# Nanobody design against a Pseudomonas NIPSNAP family protein

Target, a NIPSNAP family protein from Pseudomonas: MITCHVRYIIDPYQLDAFERYARAWIPVVTKMGGQHHGYFLPAEGANNVAYCLFSFSSFADYERYRQETAVDPECVRLVEDASELKFIVSYERSFLRPLLG

Starting nanobody (VHH), numbered sequentially: QVQLQESGGGLVQAGGSLRLSCAGSGRTLSDFNMAWFRQAPGKEREFVSSILSGDGSKVYRDSVKGRFTIARDNAANAVYLQMNSLKPEDTAVYYCAAINFDEDKMYWGQGTQVTVSS

All structures here were modeled, and every binding effect is a prediction drawn from them rather than a measurement.

## F101R

The first candidate, with F101R in CDR3, ranked lower than the starting nanobody. Neither could be placed reliably on the target, so no contact explained the drop.

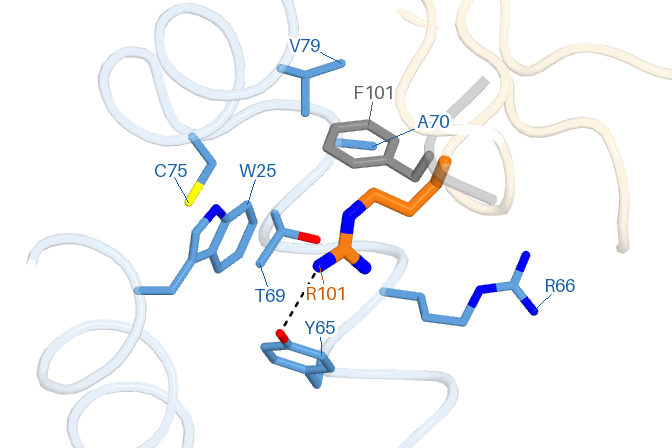
F101R near target W25, R66, T69 and V79, with the old side chain gray, the new one orange and target residues blue. Each close-up shows one of several predicted models, with close polar atoms joined by dashes; the description keeps to bonds found in a majority of the models.

## K105E

Reversing a CDR3 charge with K105E left the ranking about the same. This candidate did have a credible pose, in which the glutamate grazed target V79 and S83, but the change was not kept.

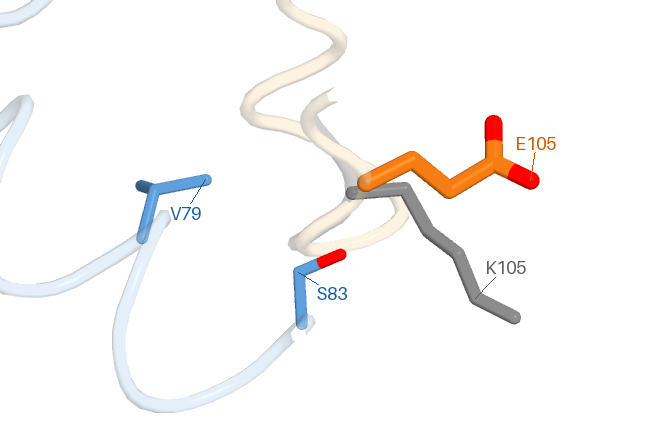
K105E with target V79 and S83.

## T28S + K105E

Pairing T28S in CDR1 with K105E also made no real difference to the ranking. The pose was uncertain again, leaving no dependable contacts for either residue.

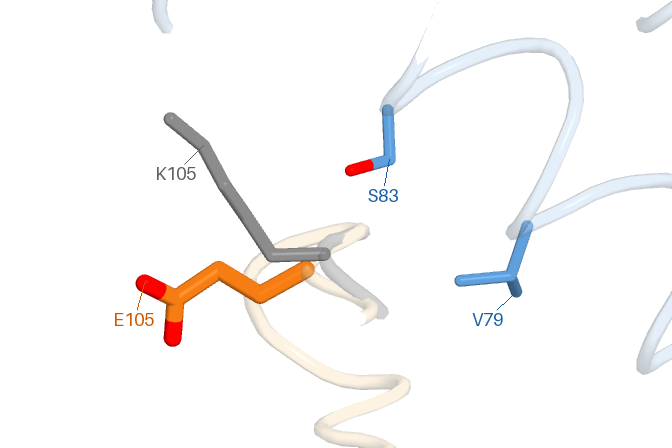
K105E shown beside target V79 and S83.

## N100D

N100D, in CDR3, gave a poorer predicted binder. It replaced a neutral amide with a negative charge, but without a settled pose the cause remained unknown.

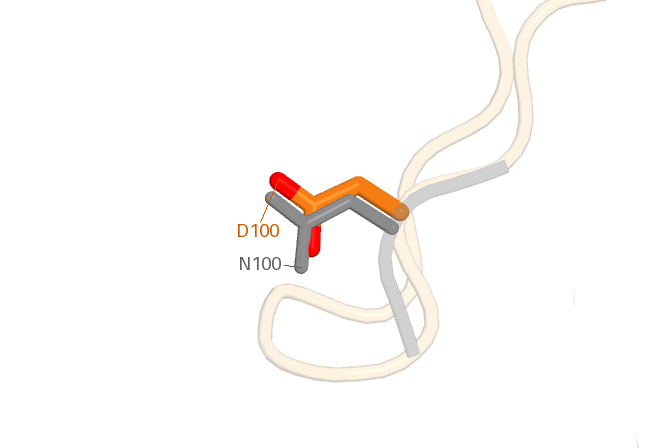
N100D, with no target residue near enough to draw.

## D104L + K105L

With D104L + K105L in CDR3, the candidate was a far better predicted binder and became the parent sequence. The previously unplaced nanobody now had a defined pose. Its L104 nestled against target A82, I88 and Y91, while its L105 only brushed target V79, S83 and K86.

Leucine plausibly suited this nonpolar patch better than aspartate, which is costly to strip of water. The contacts pointed toward position 104, although neither leucine was tested alone.

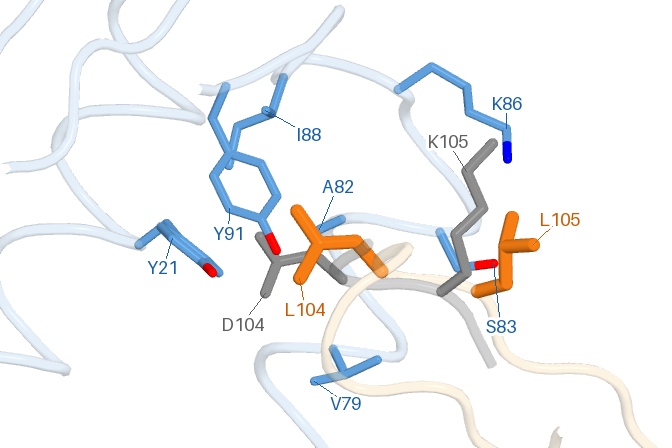
D104L + K105L among target V79, A82, S83, K86, I88 and Y91.

## F101R with L104 and L105

On the new parent sequence, F101R ranked about level and was not retained. The phenylalanine had rested on target T69, A70, C75, V76 and V79. Arginine kept V79, reached target W25 and R66, and hydrogen-bonded to target Y65 and T69. Those bonds may have been offset by the lost nonpolar packing and the nearby positive charge of target R66.

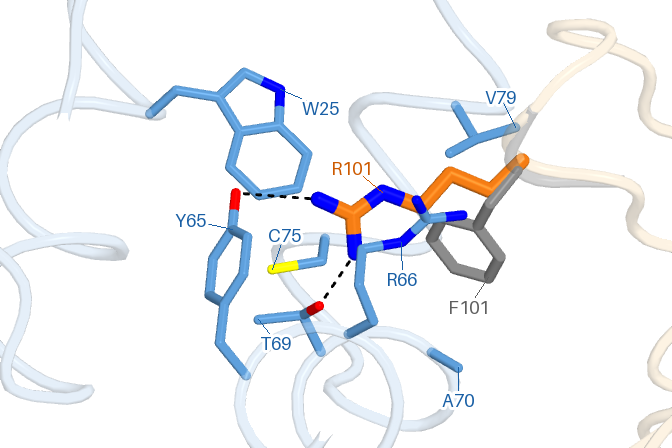
F101R with target W25, Y65, R66, T69, A70, C75 and V79.

## D55Q + F101V

Combining D55Q in CDR2 with F101V sent the candidate far lower in the ranking. Binder position 55 lost its faint touch on target Q67. Of the broad surface that the phenylalanine had covered, valine reached only target V79. A side chain too short for the site was the likelier cause, though the changes were not separated.

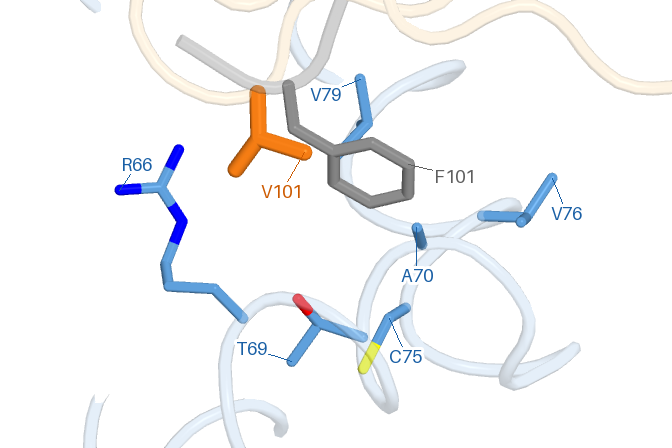
F101V near target T69, A70, C75, V76 and V79.

## D55G + F101R

D55G + F101R produced a better predicted binder, and both changes entered the parent sequence. The glycine gave up the marginal contact with target Q67. The arginine lay against target W25, R66 and V79 and hydrogen-bonded to T69 and the R66 backbone, despite the like charge. Elsewhere, binder S50 gained packing and a backbone hydrogen bond with target V71, and binder V59 met target P73. Binder W108 lost its hydrogen bond to target E80.

Since F101R alone had been neutral, D55G appeared to matter, at least alongside arginine. Glycine's flexibility may have let CDR2 settle against the target.

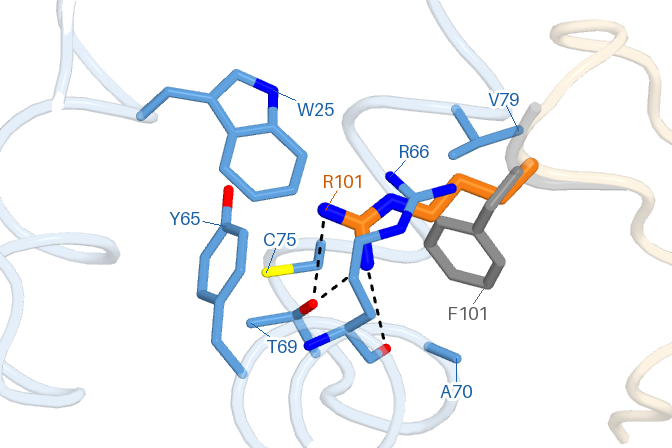
F101R among target W25, Y65, R66, T69 and V79.

## S50T + I51L

The CDR2 pair S50T + I51L ranked lower than the parent sequence. Threonine still touched target V71 but lacked serine's hydrogen bond to its backbone, and leucine lost isoleucine's slight contact with the same residue. Binder F47 and V59 came off target P73, and binder I99 came off target V79. Binder W108 regained its bond to target E80, evidently without compensating. Even these conservative changes seemed to shift how the nanobody sat.

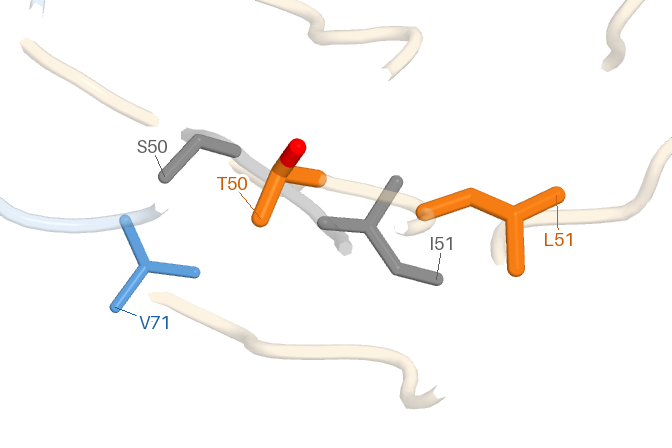
S50T + I51L beside target V71.

## S57Y + R101K

Neither gain nor loss in rank followed S57Y + R101K, so the parent sequence stayed. In CDR2, serine had just reached target V71, whereas tyrosine leaned on target Q67 and E68. Lysine preserved arginine's packing and its hydrogen bond to target T69, but not the bond to the target R66 backbone. The changes may have been individually neutral or may have canceled out.

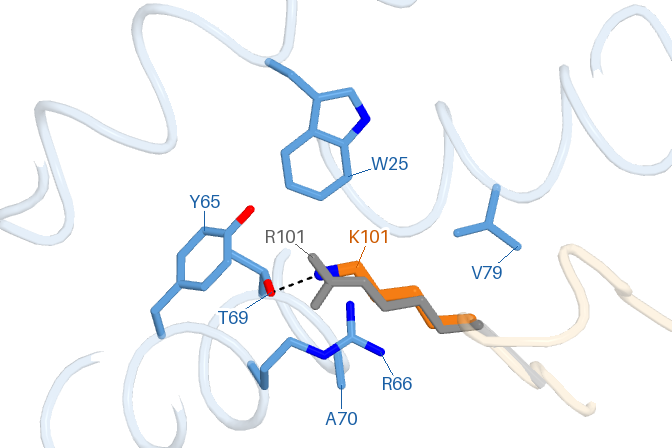
R101K with target W25, R66, T69 and V79.

## V59L + E103D

A far poorer predicted binder came from V59L + E103D. In CDR2, valine had spanned target V71 and P73, while leucine held only V71. In CDR3, the shorter aspartate lost glutamate's light contact with target Y91. The hydrogen bonds from binder S50 and R101 to the target backbone also disappeared, suggesting a wider disturbance that could not be assigned to either change.

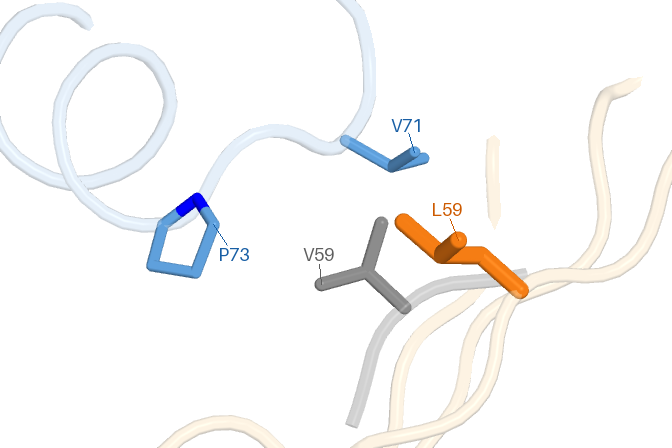
V59L next to target V71 and P73.

## L52I + I99V

L52I + I99V ranked roughly even with the parent sequence and was set aside. In CDR2, isoleucine kept leucine's contacts with target Q67 and V71 and added A70. In CDR3, the smaller valine retained target V79 but lost V76. Together, these aliphatic swaps appeared tolerable.

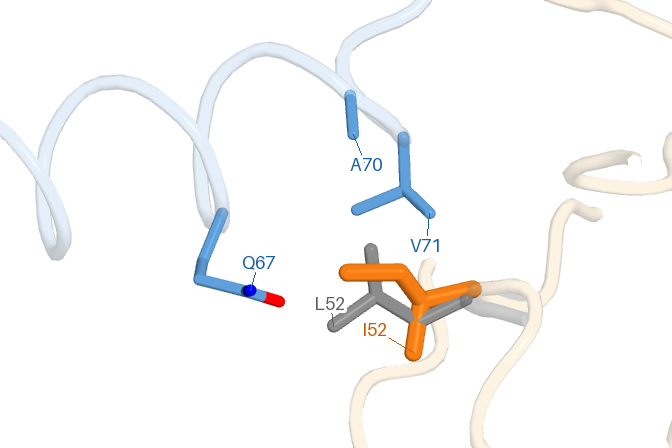
L52I with target Q67, A70 and V71.

## I51E + R101Y

The candidate carrying I51E + R101Y ranked far lower. Glutamate lost isoleucine's glancing contact with target V71. Tyrosine left target W25 and R66 for T69, A70, V76 and V79, hydrogen-bonding to the backbone of T69 and A70. Meanwhile, binder S50 lost its hold on target V71, as did binder V59 on target P73.

An aromatic ring had fitted at binder position 101 before, so the new charge at 51 may have unsettled CDR2. Neither change was isolated.

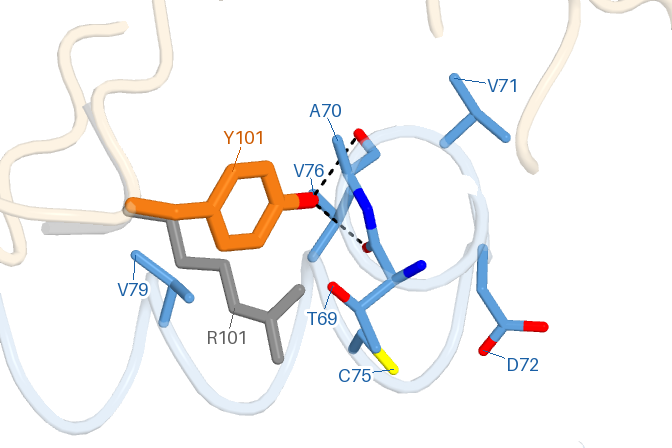
R101Y among target T69, A70, V76 and V79.

## S57I

S57I alone made a better predicted binder, which became the parent sequence. Where serine had only skimmed target V71, isoleucine packed against it and against target Q67 and E68. Its branched hydrocarbon side chain probably covered both the valine and the nonpolar stems of the two polar residues. The earlier tyrosine had reached Q67 and E68 without packing on V71.

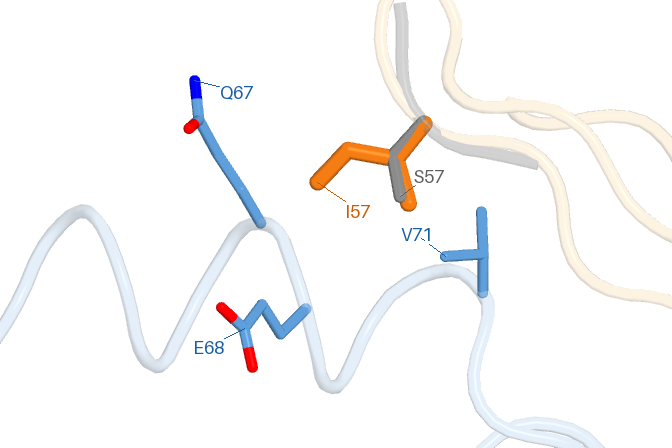
S57I against target Q67, E68 and V71.

## N33S + S50R

With N33S in CDR1 and S50R in CDR2, the result was a much poorer predicted binder that had no reliable pose. In the parent sequence, N33 lay at the edge of target A70 and V71, and S50 hydrogen-bonded to the V71 backbone. A long, charged arginine probably could not fit the serine's space, although N33S may have contributed.

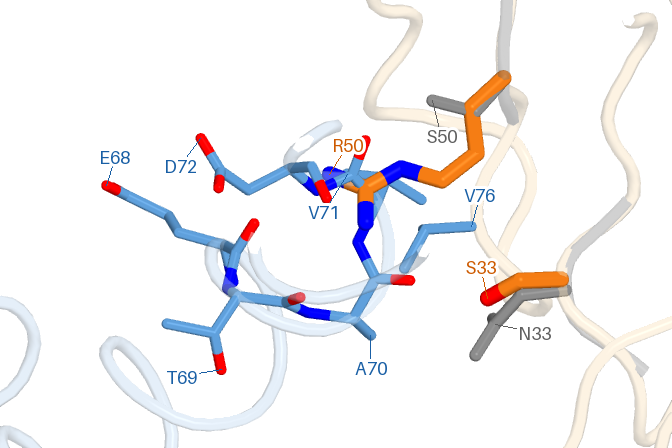
N33S + S50R laid onto the parent sequence's pose, near target T69, A70, V71 and D72.

## L52Y + L105F

Introducing aromatic rings through L52Y + L105F lowered the ranking. Tyrosine kept target Q67 but traded V71 for A70, and binder I57 lost its packing on target E68 and V71. Phenylalanine, like leucine before it, only skirted target V79, S83 and K86. The contact losses lay in CDR2, hinting that the tyrosine crowded that loop.

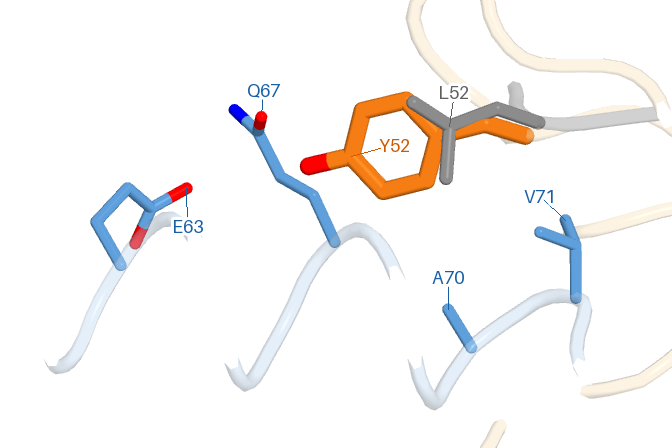
L52Y near target Q67, A70 and V71.

## The final design

The best design carried D55G + S57I + F101R + D104L + K105L. It ranked far higher than the start and had a confidently modeled interface.

Final sequence: QVQLQESGGGLVQAGGSLRLSCAGSGRTLSDFNMAWFRQAPGKEREFVSSILSGGGIKVYRDSVKGRFTIARDNAANAVYLQMNSLKPEDTAVYYCAAINRDELLMYWGQGTQVTVSS

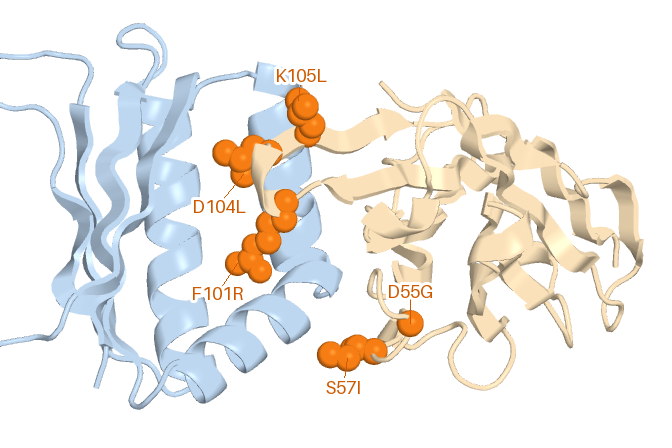
The final complex, with the target pale blue, the binder pale orange and side chains that differ from the start as orange spheres.

## What the predictions favored

The predictions favored nonpolar packing along the target's helical surface, secured by hydrogen bonds to its backbone. In CDR2, that meant a small serine at 50 bonding to target V71, with aliphatic residues at 52, 57 and 59 covering target Q67, E68, V71 and P73. Glycine at 55 helped in the company of R101.

In CDR3, the preferred residues were leucine at 104, against target A82, I88 and Y91, and leucine at the peripheral 105. Position 101 suited a large side chain, ultimately arginine bonding to target T69 and the R66 backbone.

Unvaried binder residues also carried the interface. D102 formed salt bridges with target R66 and R93 and a backbone hydrogen bond to Y91. M106 lay on target V76 and E80, with a backbone hydrogen bond to S83. Framework F37, F47 and W108 covered target V76, P73 and E80, respectively, while binder I99, which tolerated valine, rested on target V76 and V79.

The models argued against extra bulk at binder positions 50, 52 and 59, a charge at 51, and a short side chain at 101. Each of those warnings came from paired changes, so the individual causes remained inferences.